# Recognition of an anti-sigma factor antagonist by a nanobody

The target is a bacterial anti-sigma factor antagonist: MKYDVTQKHNVTVIAPEGELDVSNVPELQQAFHQIVNDGKNKVVFDLNNVTYMDSSALGVLVSGLKELRKNNGTLKIANLSGNVERIFKLTRLIKFFETYASTDQAVMAFN

The starting nanobody, numbered sequentially rather than by an antibody scheme: QVQLQESGGGLVQAGGSLRLSCAASGNISSINWFGWYRQAPGKEREFVAAIIFEDLTDYADSVKGRFTISRDNAKNTVYLQMNSLKPEDTAVYYCASSFGRYWGQGTQVTVSS

Modelled complex:
Amino acid sequence: MKYDVTQKHNVTVIAPEGELDVSNVPELQQAFHQIVNDGKNKVVFDLNNVTYMDSSALGVLVSGLKELRKNNGTLKIANLSGNVERIFKLTRLIKFFETYASTDQAVMAFN
Amino acid sequence: QVQLQESGGGLVQAGGSLRLSCAASGNISSINWFGWYRQAPGKEREFVAAIIFEDLTDYADSVKGRFTISRDNAKNTVYLQMNSLKPEDTAVYYCASSFGRYWGQGTQVTVSS
């Protein structure tokens, strides 16, 4: 799985690419664990280049949200669109995550 | 794999209450999302309630304040407490897990006027 992890001010941005499914979910889980282990608790998940998420990938996002909230932080979503947005609406995940039209907007929302 | 089995449906007068149960079994250690959906004759399946973990909940506007979703981790069971039932709540109620990957067979709820 291709993904970028960058820092913008005090916010960690994860930007995966392509399809997120059971075949690459462990890498995403490890990325969240590493971020928390590094003492980071403000995370933006950038969906701009994500074309698909299955139930395993959605599970990782929800588990990541729980872990970050336990560490006095949260997970914000940027660039939610297309089929992934439809799944978020159908499952009501749209109600449990803060979503933003762009990564910059999500980052600014932490400040 | 996850198996879901609903129970607790039946016939009830308007204004009455029912408690639906959804027993989960199989590979359940990682389940962190459950949902209740319903389908009335001739209509599309619609969202009723969702729970993340044990305590984060959301409801359809049509049931908010009347229905309560909850989870008992010791019993691996999700509940839907339905109060102040109306004839328009008549439907087959389905439990779902893993963001809609697994579904139960449904339980009929009929509310008479």

All structures and effects described here are computational predictions of the binding interface, not measurements.

## The CDR loops and the target's helices

Trial 1 makes the replacement S98D in CDR3, where Ser98 only grazes target Ser55. Predicted affinity is essentially unchanged, and the starting design remains the parent sequence. Asp98 forms a hydrogen bond to Ser55, which may only repay the cost of taking these polar groups out of water.

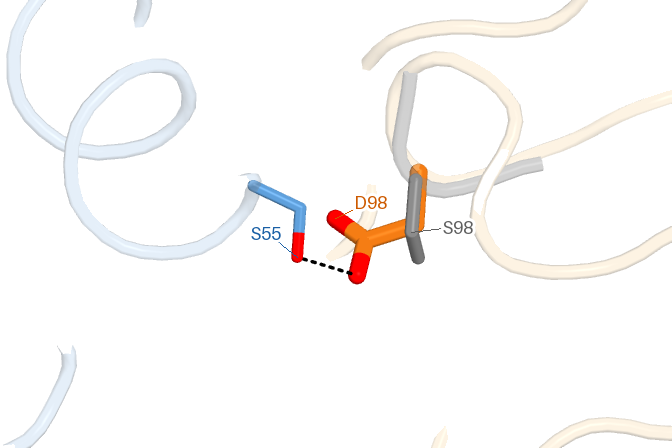
S98D beside target Ser55, with the old side chain in gray, the new one in orange and the target in blue. These views use one predicted model apiece and draw its polar contacts as dashes; the text goes by what most predictions agree on, which may be fewer bonds.

Trial 2 combines N32H, F53W and Y59F. Asn32 touches target Val62 and hydrogen-bonds to Ser63, Phe53 lies against target Val62 and Lys66, and Tyr59 brushes target Arg92. The variant is predicted to bind about as well and is not kept. The contacts persist and His32 adds target Gly59, suggesting that the larger side chains fit without contributing much.

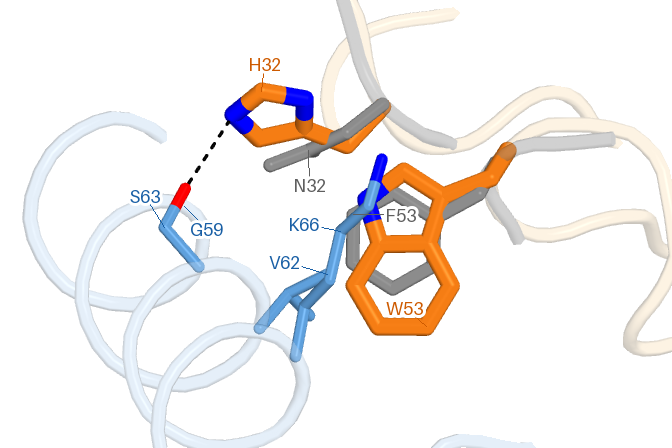
N32H and F53W with target Gly59, Val62, Ser63 and Lys66.

## CDR2 around target Phe96

Trial 3 pairs L56I with T57L. Leu56 rests on target Phe96, which Thr57 scarcely reaches. Predicted affinity falls sharply. Ile56 still meets Phe96 and binder Asp58 gains a salt bridge to target Lys95, but binder Trp33 and Tyr37 lose their hydrogen bonds to the target backbone at Thr91 and Leu90. The pair may shift how the whole nanobody sits.

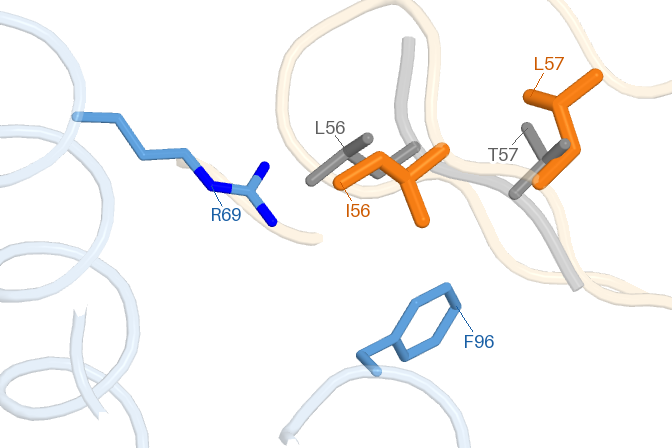
L56I and T57L with target Arg69 and Phe96.

In trial 4, I52G removes another side chain that lies against target Phe96. The predicted loss is large, and the nanobody can no longer be placed reliably on the target. Glycine probably leaves a hydrophobic gap and loosens the loop.

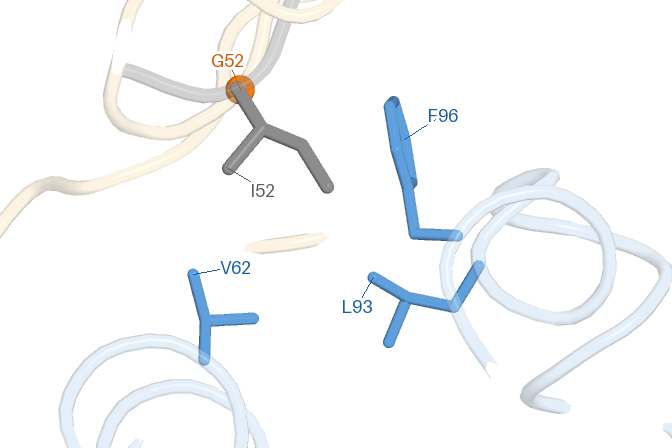
I52G with target Val62, Leu93 and Phe96.

Trial 5 changes the leucine on target Phe96 by itself, with L56R. The variant is predicted to bind more tightly and becomes the parent sequence. Arg56 keeps the Phe96 contact, although it approaches the like charge of target Arg69. A partly exposed site might suit a polar end group, but the contacts do not explain the gain.

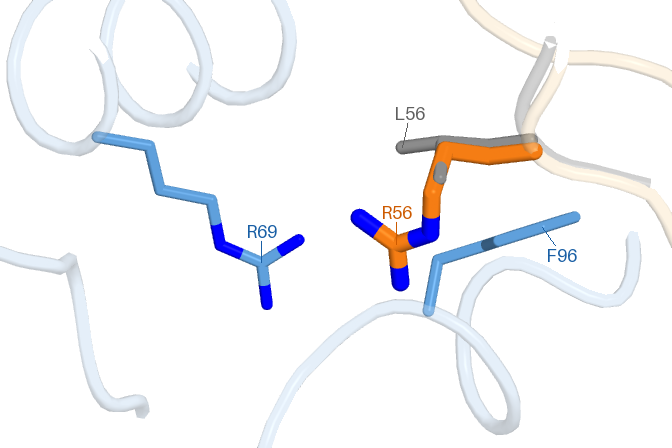
L56R with target Arg69 and Phe96.

## Aromatic contacts and the basic patch

Trial 6 introduces F53L and F99L. Phe53 touches target Val62, Leu65 and Lys66, while Phe99 spans target Ser55, Leu58, Gly59, Val62, Thr91 and Leu93. The result is a poorer predicted binder. Leu53 keeps its partners, but Leu99 reaches only Leu58, Thr91 and Leu93. Binder Asn32 loses its hydrogen bonds, and binder Arg101 trades contact with target Ser55 for a hydrogen bond to Ser56. Reduced coverage at position 99 is the likelier cause, though it is not isolated here.

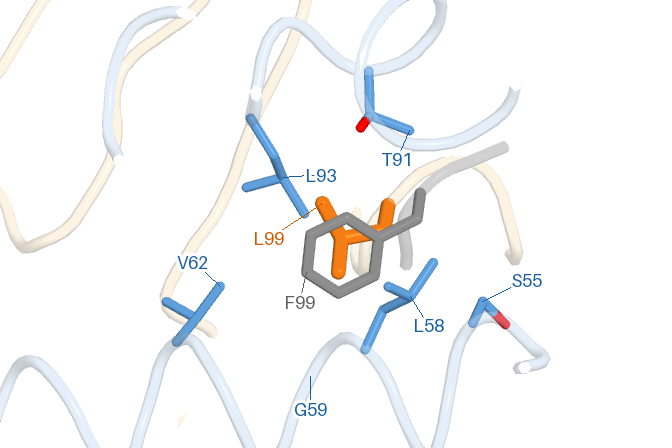
F99L among target Ser55, Leu58, Gly59, Val62, Thr91 and Leu93.

Trial 7 applies R56Y and Y59W to the arginine on target Phe96 and the tyrosine at the fringe of target Arg92. Predicted affinity holds level, so the parent sequence stays. Tyr56 hydrogen-bonds to the backbone of target Lys95, the Trp59 backbone bonds to Arg92, and binder Phe53 reaches Phe96. These additions may be offset as binder Asn32 loses its bond to target Gly59 and binder Asp58 leaves Phe96.

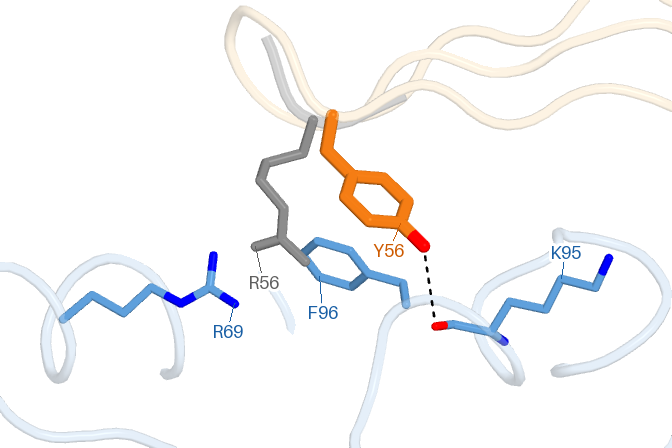
R56Y with target Arg69, Lys95 and Phe96.

Trial 8, D58V, replaces an aspartate that forms a salt bridge with target Arg92 and touches Lys95 and Phe96. There is no clear predicted gain or loss, and Asp58 is retained. Val58 lies against all three residues, so nonpolar contact appears able to stand in for the ion pair.

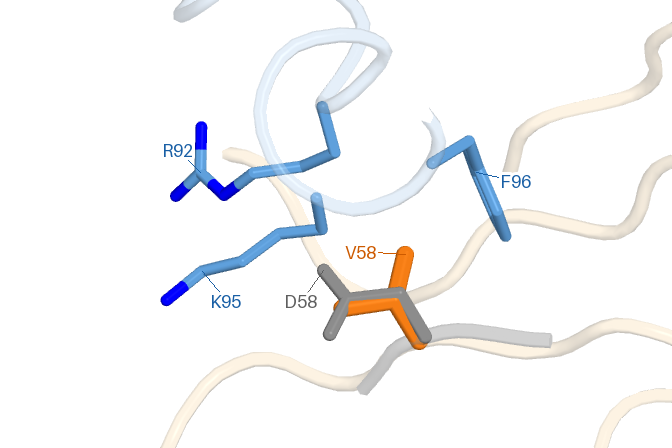
D58V with target Arg92, Lys95 and Phe96.

## CDR1 beside target Val62

Trial 9 combines N32L, W33F and R101E. Asn32 touches target Val62 and hydrogen-bonds to Ser63 and the Gly59 backbone. Trp33 rests on target Thr91 and bonds to its backbone, and Arg101 touches target Ser55. Together the replacements are predicted to weaken binding greatly, and no dependable arrangement of the complex emerges. Neither leucine nor phenylalanine can supply the side-chain hydrogen bonds, but the charge reversal could also contribute.

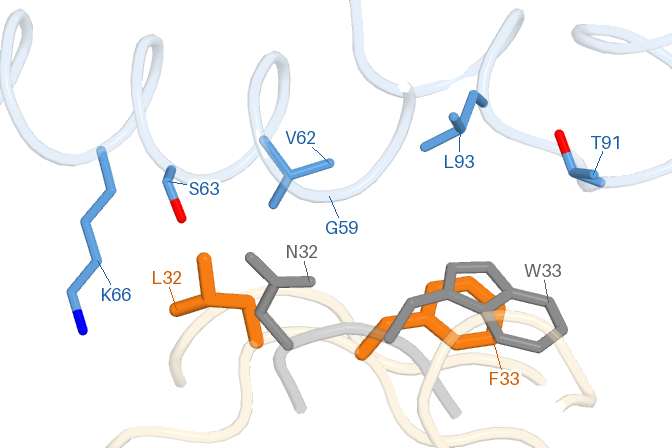
N32L and W33F with target Gly59, Val62, Ser63 and Thr91 among their neighbors.

Trial 10 makes only N32W, at the asparagine facing target Gly59, Val62 and Ser63. Predicted affinity drops steeply, again leaving the binding geometry uncertain. Since histidine is tolerated in trial 2, the indole is probably too bulky to sit so close to the helix.

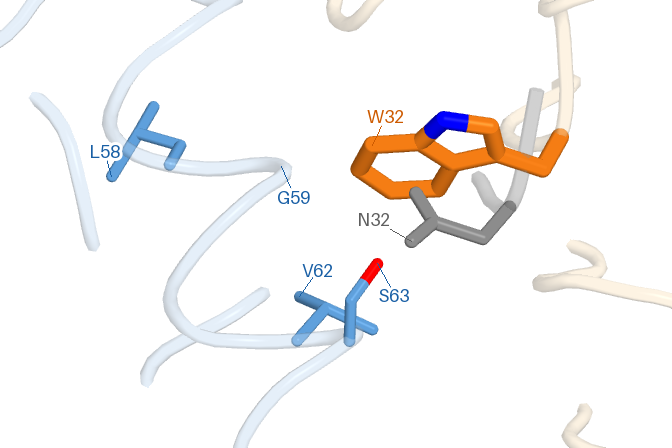
N32W with target Leu58, Gly59, Val62 and Ser63.

## CDR2 across target Arg92, Lys95 and Phe96

Trial 11 joins D58T with S98G. Asp58 pairs with target Arg92 and touches Lys95 and Phe96, while Ser98 skims target Ser55. This is a better predicted binder, and both replacements enter the parent sequence. Thr58 lies against all three of the aspartate's partners, Gly98 remains peripheral, and binder Ile52 gains contact with target Val62. Either the fit of threonine or the backbone freedom of glycine could be responsible.

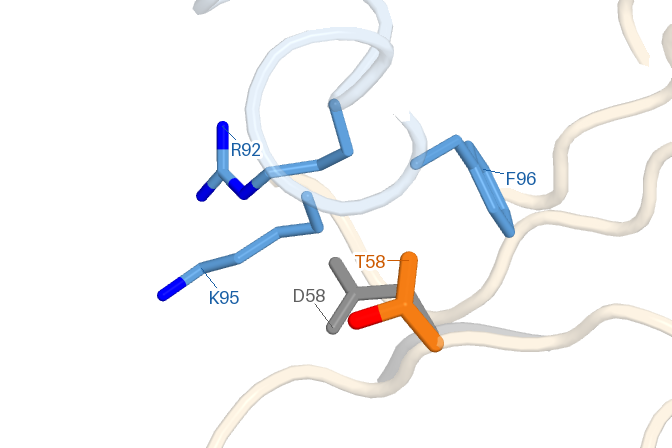
D58T with target Arg92, Lys95 and Phe96.

Trial 12 tests T58E, at the threonine that now contacts target Arg92, Lys95 and Phe96. The variant is predicted to bind more weakly. Glu58 keeps Lys95 and Phe96 but loses Arg92 and forms no salt bridge. A complementary charge seems insufficient when the side chain does not settle against the arginine.

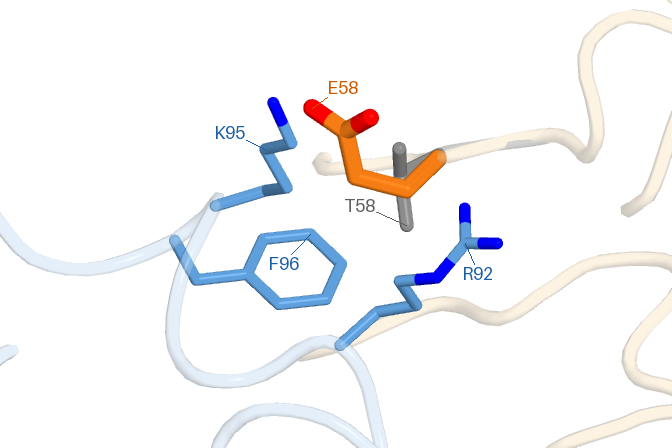
T58E with target Arg92, Lys95 and Phe96.

Trial 13 makes R56L and T58N. Both old residues touch target Phe96, and Thr58 also meets target Arg92 and Lys95. Predicted affinity falls. Leu56 stays on Phe96, Asn58 exchanges packing against Arg92 for a hydrogen bond, and the backbone of binder Tyr59 bonds to that arginine too. Binder Phe53 loses target Leu65. Undoing the replacement from trial 5 plausibly accounts for part of the decline.

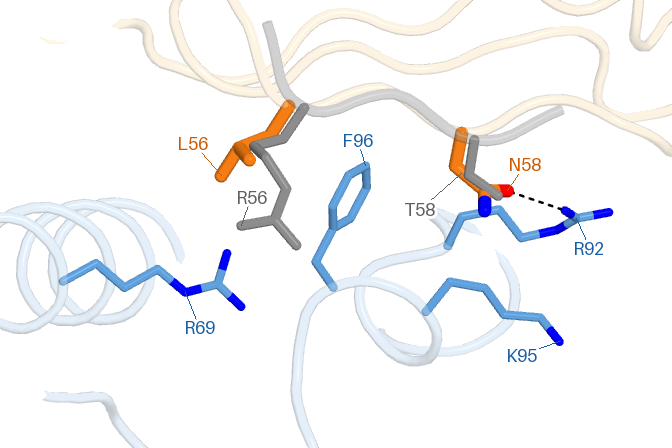
R56L and T58N with target Arg69, Arg92, Lys95 and Phe96.

Trial 14 brings together I52L, R56T and T58E. All three old residues contact target Phe96; Ile52 also touches target Val62, Arg56 lies near target Arg69, and Thr58 meets target Arg92 and Lys95. The combination is predicted to strengthen binding and becomes the parent sequence.

The new residues preserve the packing, including Glu58 against Arg92, and the like-charge pairing with Arg69 disappears. Binder Asn32 now bonds to target Lys66 rather than Gly59, while binder Glu54 loses its salt bridge to Lys66. Because T58E alone is a predicted loss, its companions probably either accommodate the glutamate or outweigh its cost.

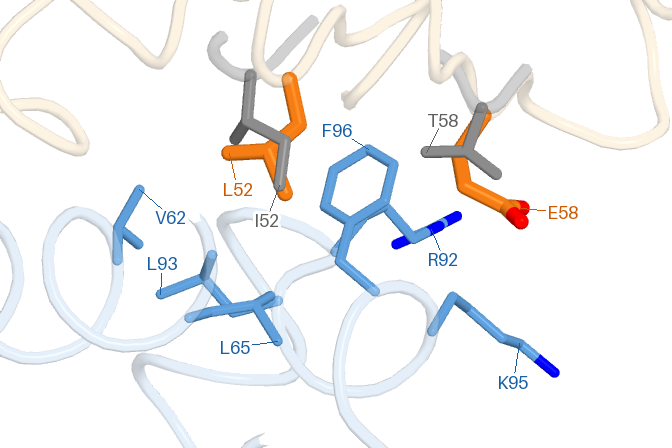
I52L and T58E with target Val62, Leu65, Arg92, Leu93, Lys95 and Phe96.

Trial 15 introduces L52I and E58N. Leu52 bridges target Val62 and Phe96, and Glu58 lies along target Arg92, Lys95 and Phe96. A large predicted loss follows. Ile52 loses Val62, Asn58 loses Arg92, and the bond from binder Asn32 to target Lys66 disappears. CDR2 seems to fit less closely on both sides of Phe96, though the two effects cannot be separated.

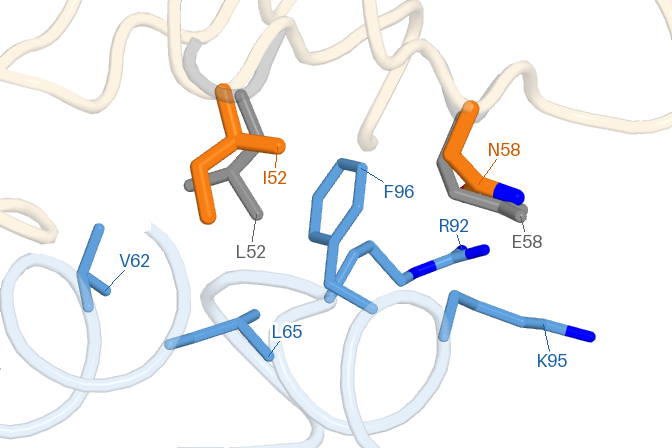
L52I and E58N with target Val62, Leu65, Arg92, Lys95 and Phe96.

## The helix face from target Ser55 to Lys66

Trial 16 pairs N32L with L52I. Both old residues touch target Val62; Asn32 also bonds to target Lys66, and Leu52 meets target Phe96. The variant is a far poorer predicted binder. Leu32 contacts target Gly59, Val62 and Ser63 without a hydrogen bond, and Ile52 again keeps only Phe96. Its presence in two large predicted losses casts suspicion on L52I, but isoleucine serves in earlier parent sequences, and the missing bond to Lys66 is also common to both.

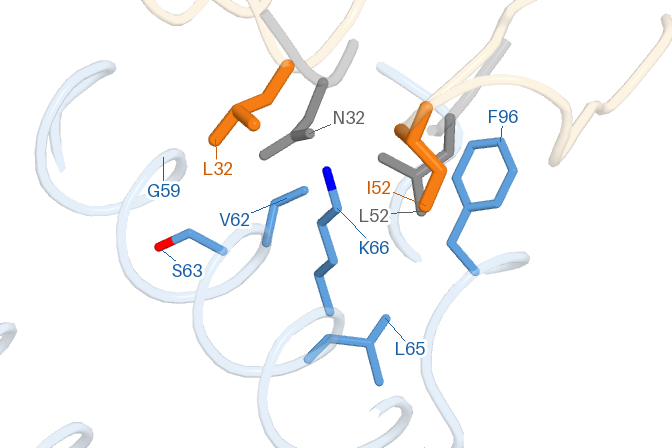
N32L and L52I with target Gly59, Val62, Ser63, Leu65, Lys66 and Phe96.

Trial 17, F99I, replaces the ring covering target Ser55, Leu58, Gly59, Val62 and Leu93. It is predicted to weaken binding. Ile99 adds contact with target Thr91 and a backbone hydrogen bond to Ser55 but gives up Gly59 and Val62, and binder Arg101 leaves Ser55. As with leucine, a branched side chain seems unable to cover the flat helix surface at a glycine as well as a ring does.

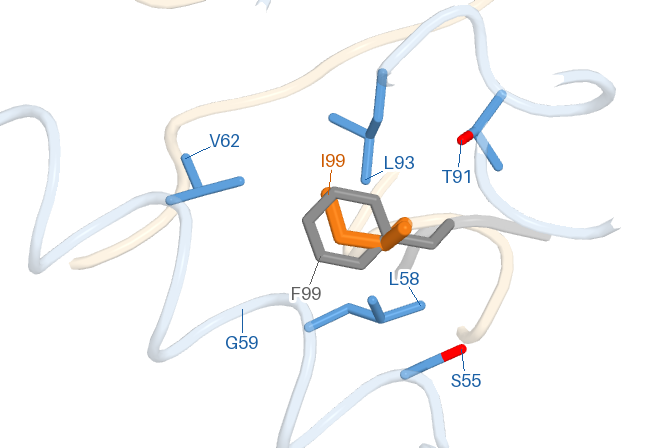
F99I among target Ser55, Leu58, Gly59, Val62, Thr91 and Leu93.

## The interface as a whole

The best design is that of trial 14, which differs from the start by I52L, L56T, D58E and S98G. It is predicted to bind far more tightly than the starting nanobody, and its interface is modelled with confidence.

Its sequence is: QVQLQESGGGLVQAGGSLRLSCAASGNISSINWFGWYRQAPGKEREFVAAILFEDTTEYADSVKGRFTISRDNAKNTVYLQMNSLKPEDTAVYYCASGFGRYWGQGTQVTVSS

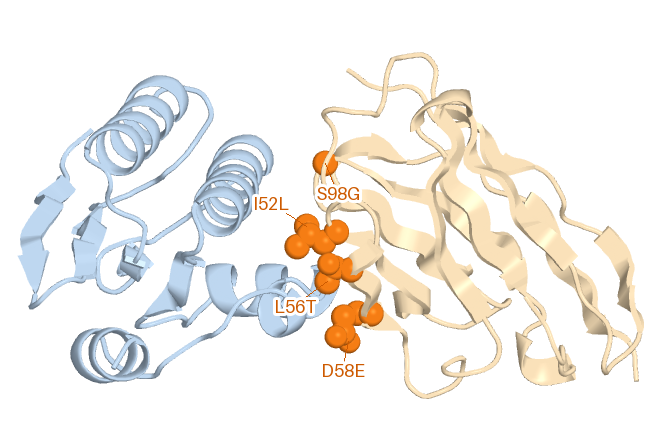
The final complex, with the target in pale blue, the binder in pale orange and the side chains that differ from the start as orange spheres.

The predictions favor a binder that covers the target's hydrophobic surface from Leu58 and Val62 to Leu93 and Phe96. That means an aromatic ring at binder position 99 and a substantial aliphatic residue at 52, with leucine reaching both Val62 and Phe96 in the best design. Binder Phe53 extends the coverage to target Leu65 and Lys66.

Around this core, they favor a modestly sized hydrogen-bonding residue at binder position 32 and a polar residue at 56 that still touches target Phe96. At binder position 58, fit against target Arg92 appears to matter more than charge, and it depends on the neighboring residues. Binder Trp33 and Tyr37 bond to the target backbone and look worth preserving, although neither is tested alone.

The predictions disfavor glycine at 52, leucine or isoleucine at 99, and tryptophan or probably leucine at 32. They also give little reason to add hydrogen bonds at the expense of close packing.